# Mutating a nanobody against gamma-glutamylcyclotransferase

The target is gamma-glutamylcyclotransferase from Patellogastropoda, the true limpets: MGMFLYFSFGSNLLKERIRISNPSAVYQGIGQLKGYRFRYGLPKGMKDPLETRWRGSAATIEKDVSQSVWGTLWTLNDTDRPNLDRQEYTYTPIVVNVVDEKGKNCSCLTYQIKELEEGLALPSPQYKDVVLRGARQSKLPEEYIMFLESLPDNGFEGRVEVYEKVLKLLENNTP

The starting binder is a nanobody of 112 residues: EVQLVESGGGLVQAGGSLRLSCVASGIISSGSAMAWYRQPPGNERDWVATIVLEFYQDADSVKGRFTVSRDNAKNTLYLQMNSLEPEDTATYYCWDNKRKIWGQGTLVTVSS

A model of the two together, with the target as the first chain:
Amino acid sequence: MGMFLYFSFGSNLLKERIRISNPSAVYQGIGQLKGYRFRYGLPKGMKDPLETRWRGSAATIEKDVSQSVWGTLWTLNDTDRPNLDRQEYTYTPIVVNVVDEKGKNCSCLTYQIKELEEGLALPSPQYKDVVLRGARQSKLPEEYIMFLESLPDNGFEGRVEVYEKVLKLLENNTP
Amino acid sequence: EVQLVESGGGLVQAGGSLRLSCVASGIISSGSAMAWYRQPPGNERDWVATIVLEFYQDADSVKGRFTVSRDNAKNTLYLQMNSLEPEDTATYYCWDNKRKIWGQGTLVTVSS
């Protein structure tokens, strides 16, 4: 019965999104990853952002001693790790220290794109919407949410299949 | 009524530096999202950088060359522009995301 702690800063901020591929996920609160900054990016070798699942770039982190990344903490069963790795197949798993709401340092698994394609592509509005919904759902700091909201998107208006699945789950959760 | 006024633009040779300022006439909360955009001649307005408190992000086209910062005591947003290239030629605008207001712009011309 092994379990691990996972720190999310992207689309898995939203409970309805993370549980699509990670049914054992149990929400543990919010956390702050110091010494990193949030950005959008594409893995090296992926030249057309519109051919991705989200039709745009996705969230990653990179070291920056002056900044922090806010996100959500989850406990997952070890049996879900392959599903999470598959979801994050373009990322590298790393272990980071995250400060939780009680000020406790937590050793967490997270995912980082180590090598980014040059010429930062923007995220789709659909991806950004999921990130923002997750940030608001867990009540990340208001200033961090305003930061995420203020970043541009690529204006993609076409179909994003994964986004439609998330929206359907959100509709099923309303009273 | 809050107004944003940019300054510091001008003509500079490639490889040079400029520092742009955007001064607000009213109080801007330290938690308000502020940004720089630029509009090259004959083109649409492009995002350059955004800052909210310690959180910031910049466009890849300027990464490592431009630095966004703010001085809340002076109600001022800055853009430090180093290693300027002719492609950086544009009118630079300050943006207050909460109030949805633009400054008047300051022209930067980079000659080869």

The target site combines a helical face (Glu143 to Ser150), strand residues including Arg37, Arg39 and Trp70, and loop residues including Ser66, Gln67 and Leu151. All structures and outcomes here come from computer prediction, and real binding may differ.

Numbering is sequential along each chain, with no antibody scheme, and mutations are always in the binder. Each mutant is built on and compared with the reference, the best design so far.

## 1. What comes of Ala33 to Lys with Thr50 to Glu?

Ala33, in CDR1, grazes the target's Met146 and Ser150, while Thr50, in CDR2, grazes Ser150 and Leu151. The pair is predicted to be very harmful. The mutant cannot be placed reliably on the target, perhaps because long, charged side chains suit this partly nonpolar patch poorly.

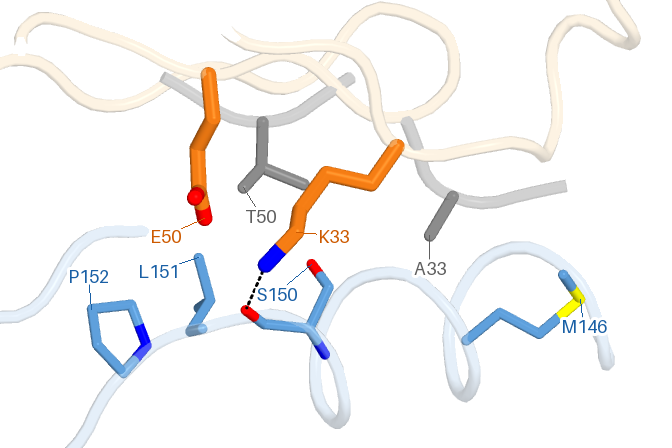
Ala33 to Lys and Thr50 to Glu near target Met146, Ser150 and Leu151, with old side chains gray, new ones orange and target residues blue. These views use one predicted model apiece and draw its polar contacts as dashes; the discussion ignores those that don't recur across predictions.

## 2. What does Val52 to Arg do?

Val52, in CDR2, rests against the target's Glu143 and Phe147. Predicted binding is about the same. Arginine forms a salt bridge with Glu143 and packs against Met146 and Phe147, but binder Trp47, Phe55 and Gln57 each lose some packing, which may cancel the gain.

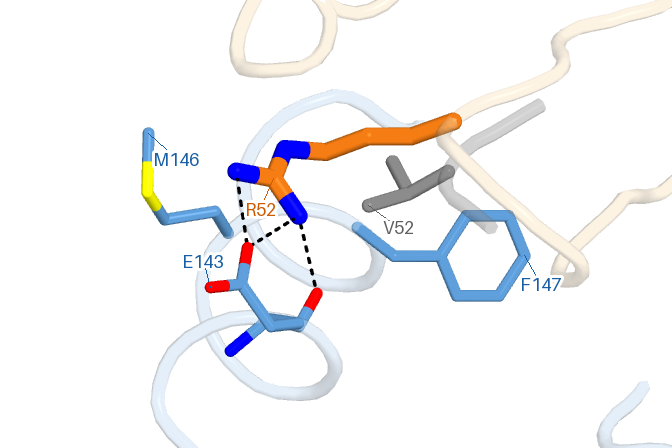
Val52 to Arg beside target Glu143, Met146 and Phe147.

## 3. How does Leu53 to Ser with Tyr56 to Pro fare?

In CDR2, Leu53 leans on the target's Glu143. Tyr56 hydrogen-bonds to target Asp64 and Ser66, and holds Gln67 through packing and a backbone hydrogen bond. Predicted binding is much weaker, and no dependable pose emerges. Proline lacks an amide hydrogen and could disrupt backbone bonding, though the serine may also contribute.

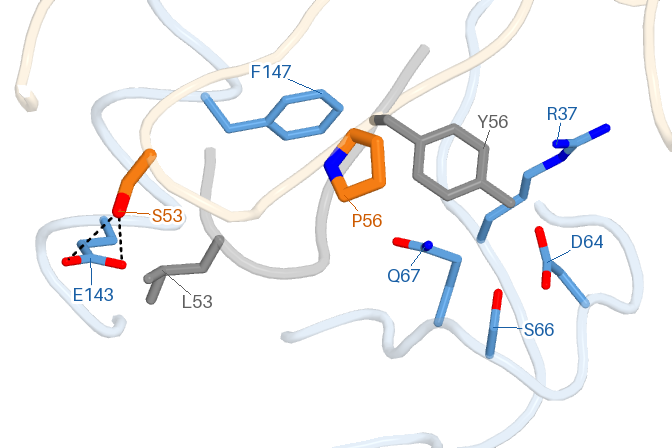
Leu53 to Ser and Tyr56 to Pro near target Ser66, Gln67 and Glu143.

## 4. What is the effect of Gln57 to Tyr?

Gln57, in CDR2, lies against the target's Arg39, Phe147 and Leu151. The mutation is predicted to be harmless. Tyrosine keeps these partners and hydrogen-bonds to the backbone of target Tyr40, while binder Trp47 loses Leu151. The ring appears to fit without net benefit.

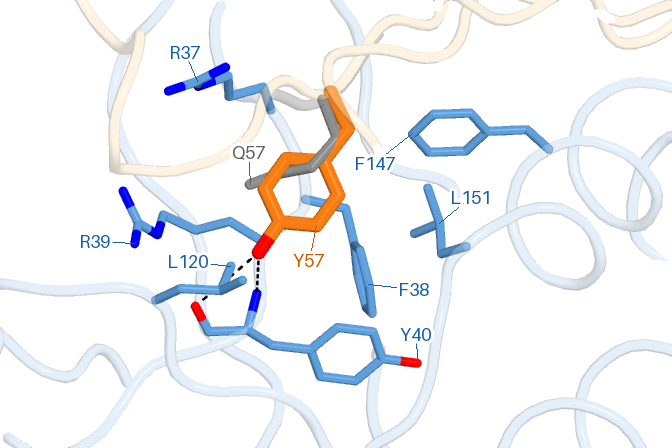
Gln57 to Tyr among target Arg39, Tyr40, Phe147 and Leu151.

## 5. What happens with Phe55 to Val?

Phe55, in CDR2, nestles among the target's aromatic Trp70, Tyr144 and Phe147. This single mutation is predicted to be severely harmful, leaving the binder's placement uncertain. Valine is hydrophobic too, but probably too short to fill the ring's space.

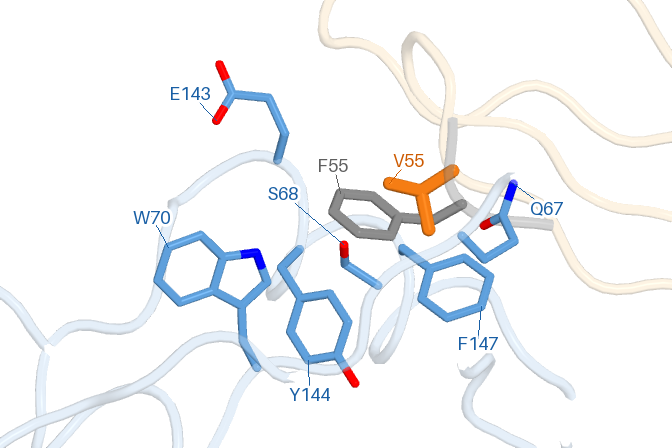
Phe55 to Val facing target Trp70, Tyr144 and Phe147.

## 6. Does Ser32 to Gly make a difference?

Ser32, in CDR1, only brushes the target's Met146. Predicted binding is essentially unchanged. Glycine makes the same faint contact, suggesting that the hydroxyl contributes little.

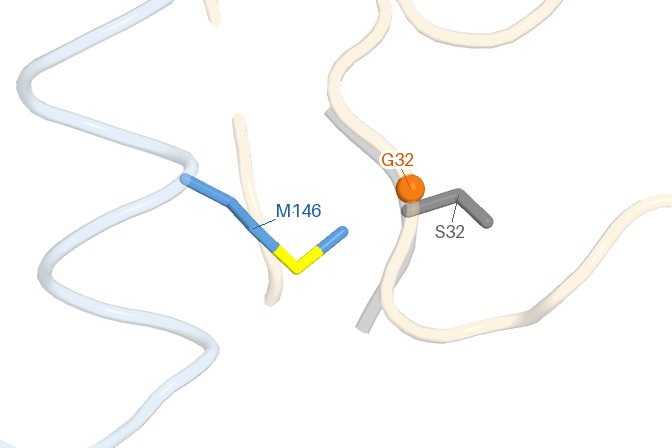
Ser32 to Gly near target Met146.

## 7. What follows from Asn97 to His?

Asn97, in CDR3, sits against the target's Ser150. The mutation is predicted to be helpful, and this mutant becomes the reference. Histidine keeps that contact, and binder Ala33 now packs against target Met146. The larger, flat side chain may settle the binder more snugly on the helix.

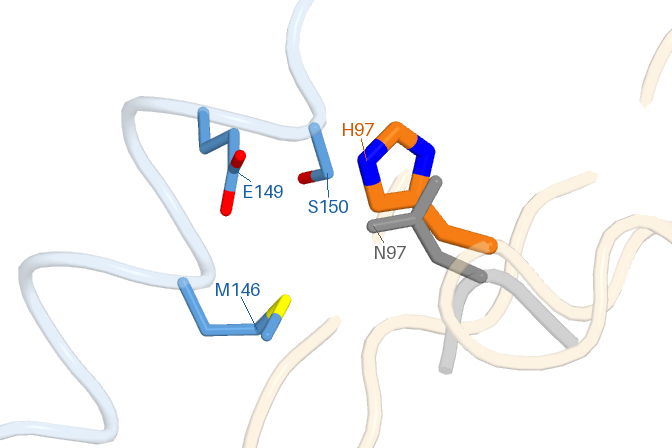
Asn97 to His beside target Met146, Glu149 and Ser150.

## 8. What about Phe55 to Asp with Tyr56 to Val?

Phe55 occupies the target's aromatic cluster, and Tyr56 bonds to its Asp64, Ser66 and Gln67. Predicted binding is far weaker, with no trustworthy pose. Burying a charge among aromatic rings is a likely cost, although the valine's share cannot be separated.

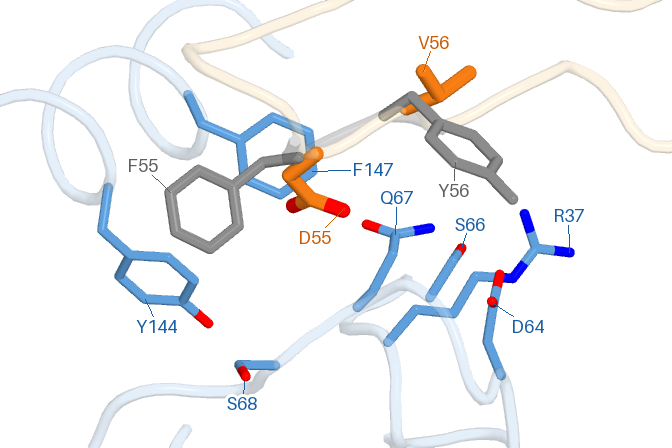
Phe55 to Asp and Tyr56 to Val, overlaid on the earlier design's pose, near target Gln67, Tyr144 and Phe147.

## 9. How does Phe55 to Val with Gln57 to Val perform?

Both original residues touch the target's Phe147, with Gln57 also reaching Arg39 and Leu151. The combination is predicted to be very harmful, and the complex is poorly defined. Phe55 to Val did as much alone in mutant 5, so little can be learned about valine at 57.

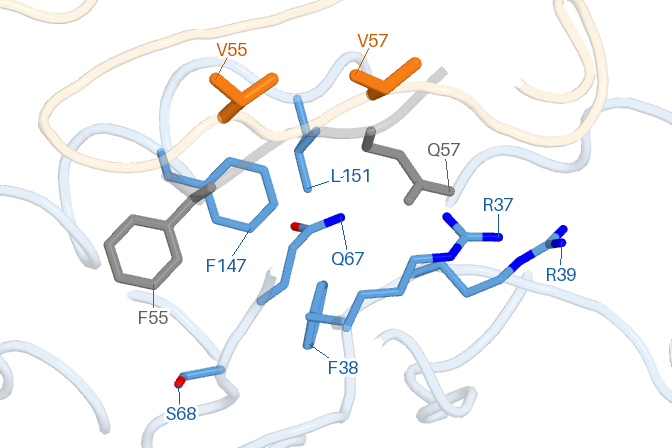
Phe55 to Val and Gln57 to Val near target Arg39, Phe147 and Leu151.

## 10. What results from Leu53 to Ile with Glu54 to Ser?

Leu53 contacts the target's Glu143, while its CDR2 neighbor Glu54 skims Ser66 and Gln67. Predicted binding is much weaker. Yet isoleucine still meets Glu143, and serine makes a backbone hydrogen bond to Gln67. These contacts do not explain the drop, and neither mutation can be singled out.

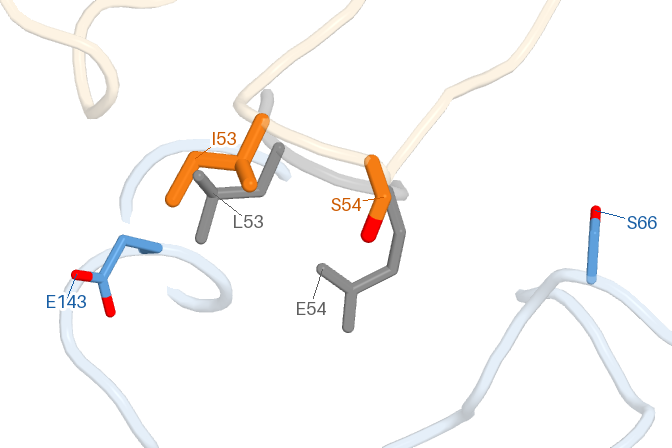
Leu53 to Ile and Glu54 to Ser near target Ser66 and Glu143.

## 11. What does Gln57 to Leu bring?

Gln57 places a polar amide against the target's Arg39, Phe147 and Leu151. Predicted binding is stronger, making this the new reference. Leucine keeps those partners and adds target Arg37. It plausibly suits the nonpolar surface and the arginines' hydrocarbon stems better than glutamine does.

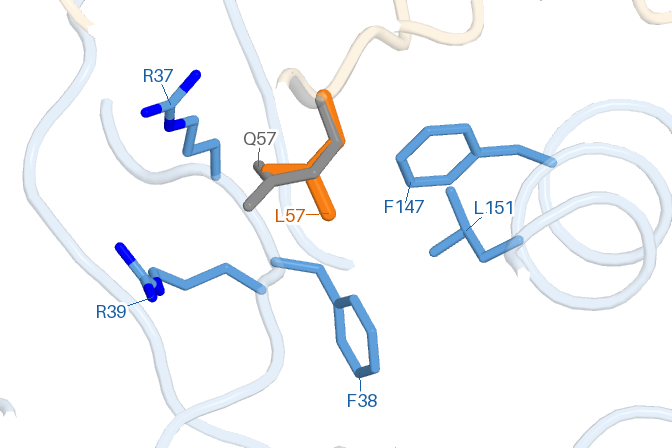
Gln57 to Leu among target Arg37, Arg39, Phe147 and Leu151.

## 12. Where does Leu57 to Ser lead?

Leu57 spans the target's Arg37, Arg39, Phe147 and Leu151. The mutation is predicted to be harmless, and leucine stays. Serine retains only Phe147 and Leu151, but binder Glu54 and Asp58 gain backbone hydrogen bonds to target Gln67 and Arg39, respectively, as some other contacts fade. Such rearrangement may compensate, so hydrophobicity is not the only workable option here.

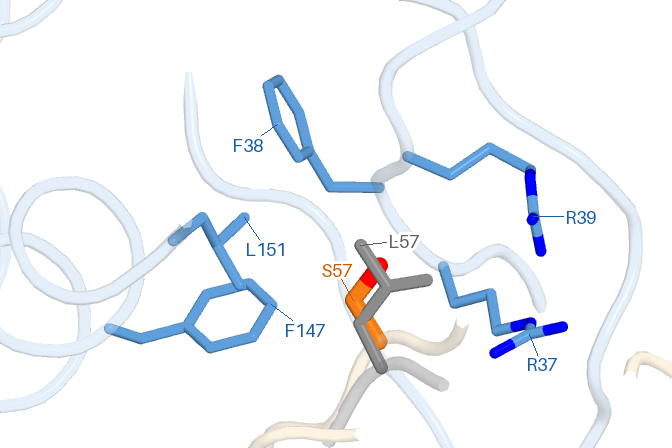
Leu57 to Ser near target Arg37, Arg39, Phe147 and Leu151.

## 13. How does Phe55 to Leu compare?

In the reference, Phe55 touches the target's Trp70, Glu143, Tyr144 and Phe147. Leucine is predicted to be harmful, though less drastically than valine was. It keeps Tyr144 and Phe147 but misses Trp70 and Glu143, and binder Val52 loses target Met146. The pocket seems to need the full ring's reach.

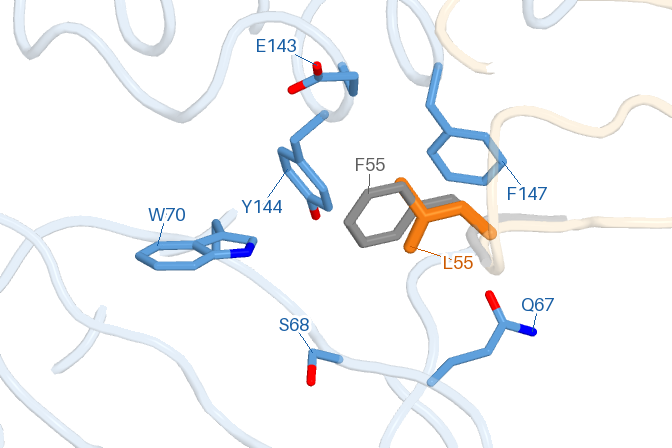
Phe55 to Leu facing target Trp70, Glu143, Tyr144 and Phe147.

## 14. What happens with Tyr56 to Val and Leu57 to Phe?

Tyr56 engages the target's Asp64, Ser66 and Gln67, while Leu57 covers Arg37, Arg39, Phe147 and Leu151. Predicted binding is weaker. Valine keeps only the backbone bond to Gln67, phenylalanine trades Arg37 for target Tyr40, and binder Phe55 loses Glu143. Since tyrosine was tolerated at 57, losing the ring at 56 is the likelier cause, though this is unproven.

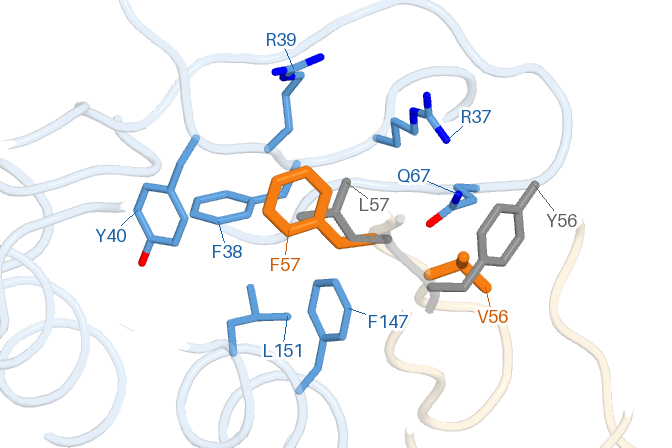
Tyr56 to Val and Leu57 to Phe near target Arg39, Tyr40, Gln67 and Phe147.

## 15. What comes of Gly31 to Leu with Leu53 to Gly?

Gly31, in CDR1, lightly touches the target's Glu143 and Met146, and Leu53 presses on Glu143. The pair is predicted to be helpful and is carried into the reference. Leu31 finds no lasting partner and Gly53 only skims Glu143, but binder Glu54 gains a backbone hydrogen bond to target Gln67. Glycine may let CDR2 relax, though neither mutation is tested alone.

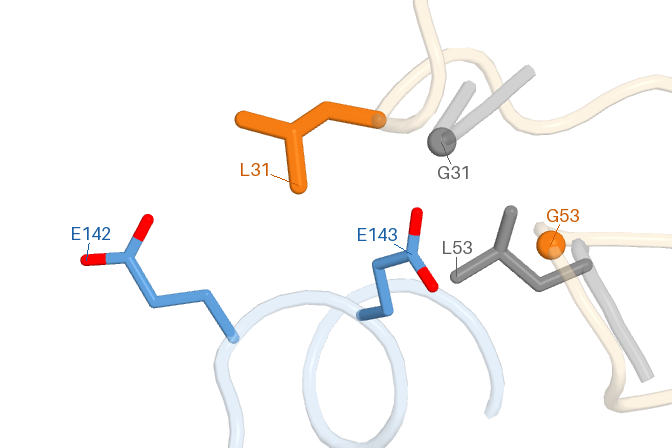
Gly31 to Leu and Leu53 to Gly near target Glu142 and Glu143.

## 16. Do Ser30 to Glu and Leu31 to Phe matter?

Neither original CDR1 residue contacts the target consistently. Predicted binding stays about level. Phe31 reaches the target's Glu143 while Glu30 remains unengaged, suggesting that this edge of the interface carries little weight.

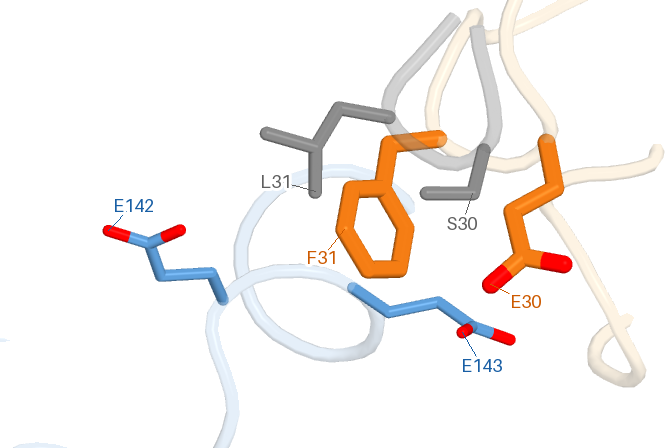
Ser30 to Glu and Leu31 to Phe near target Glu142 and Glu143.

## 17. What does Asp58 to Pro do?

Asp58, in CDR2, forms a salt bridge with the target's Arg37. The mutation is predicted to be neutral. Proline merely grazes Arg37, and hydrogen bonds from binder Glu54 to target Gln67 and from binder Tyr56 to target Ser66 also disappear. These polar links may be worth little when water competes for them.

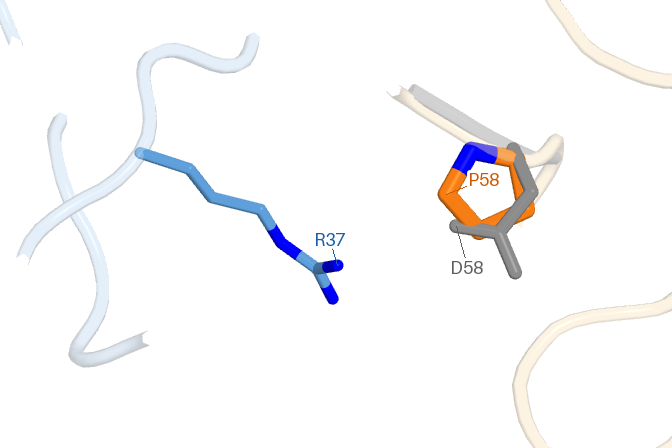
Asp58 to Pro beside target Arg37.

## 18. How does Tyr56 to Phe with Asp58 to Gly fare?

Tyr56 now bonds to the target's Ser66 and Gln67, and Asp58 pairs with Arg37. Together the mutations are predicted to be harmless, leaving the reference unchanged. Phenylalanine preserves the packing and backbone bond with Gln67, while glycine has no stable contact. Binder Lys98 gains target Met146, and binder Glu54 loses its bond to Gln67. The ring at 56 appears to matter more than its hydroxyl.

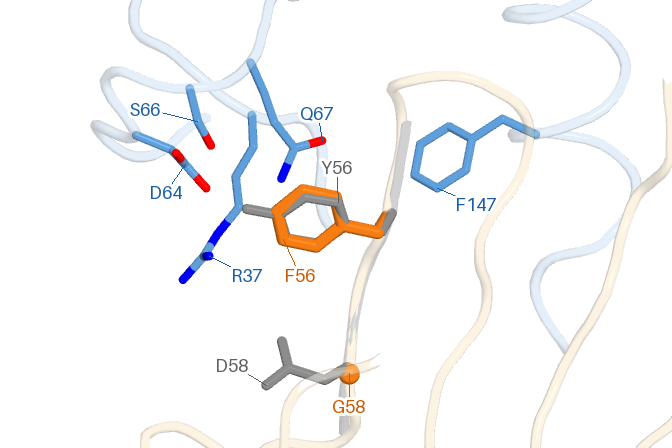
Tyr56 to Phe and Asp58 to Gly near target Arg37, Ser66 and Gln67.

## The final design

Mutant 15 is the best overall, with predicted binding much stronger than at the start and a confidently modelled interface. It carries Gly31 to Leu, Leu53 to Gly, Gln57 to Leu and Asn97 to His.

Its sequence is: EVQLVESGGGLVQAGGSLRLSCVASGIISSLSAMAWYRQPPGNERDWVATIVGEFYLDADSVKGRFTVSRDNAKNTLYLQMNSLEPEDTATYYCWDHKRKIWGQGTLVTVSS

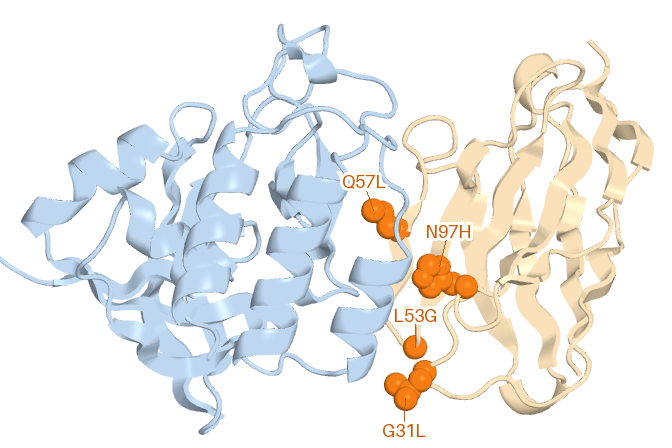
The final complex, with the target pale blue, the binder pale orange and side chains that differ from the start as orange spheres.

## What does this target want from a binder?

The predictions favor an interface centered on CDR2. Binder position 55 wants phenylalanine against the target's Trp70, Tyr144 and Phe147, as even leucine falls short. Position 56 appears to want an aromatic ring and a backbone bond to target Gln67. Position 57 is more forgiving: leucine improves on glutamine against target Phe147 and Leu151, but serine does about as well as leucine.

Histidine at binder position 97 is favored beside target Ser150, as is Gly53 together with Leu31. In the framework, binder Trp47 rests on target Leu120 and Pro152, while binder Asp60 and Lys63 pair with target Arg39 and Glu62, respectively, though none of these is mutated here. Salt bridges from binder positions 52 and 58 offer no clear predicted advantage.

The predictions argue most clearly against shrinking Phe55. They also disfavor combinations that put valine or proline at 56, Lys33 with Glu50, and Ile53 with Ser54, although individual blame within those pairs remains uncertain.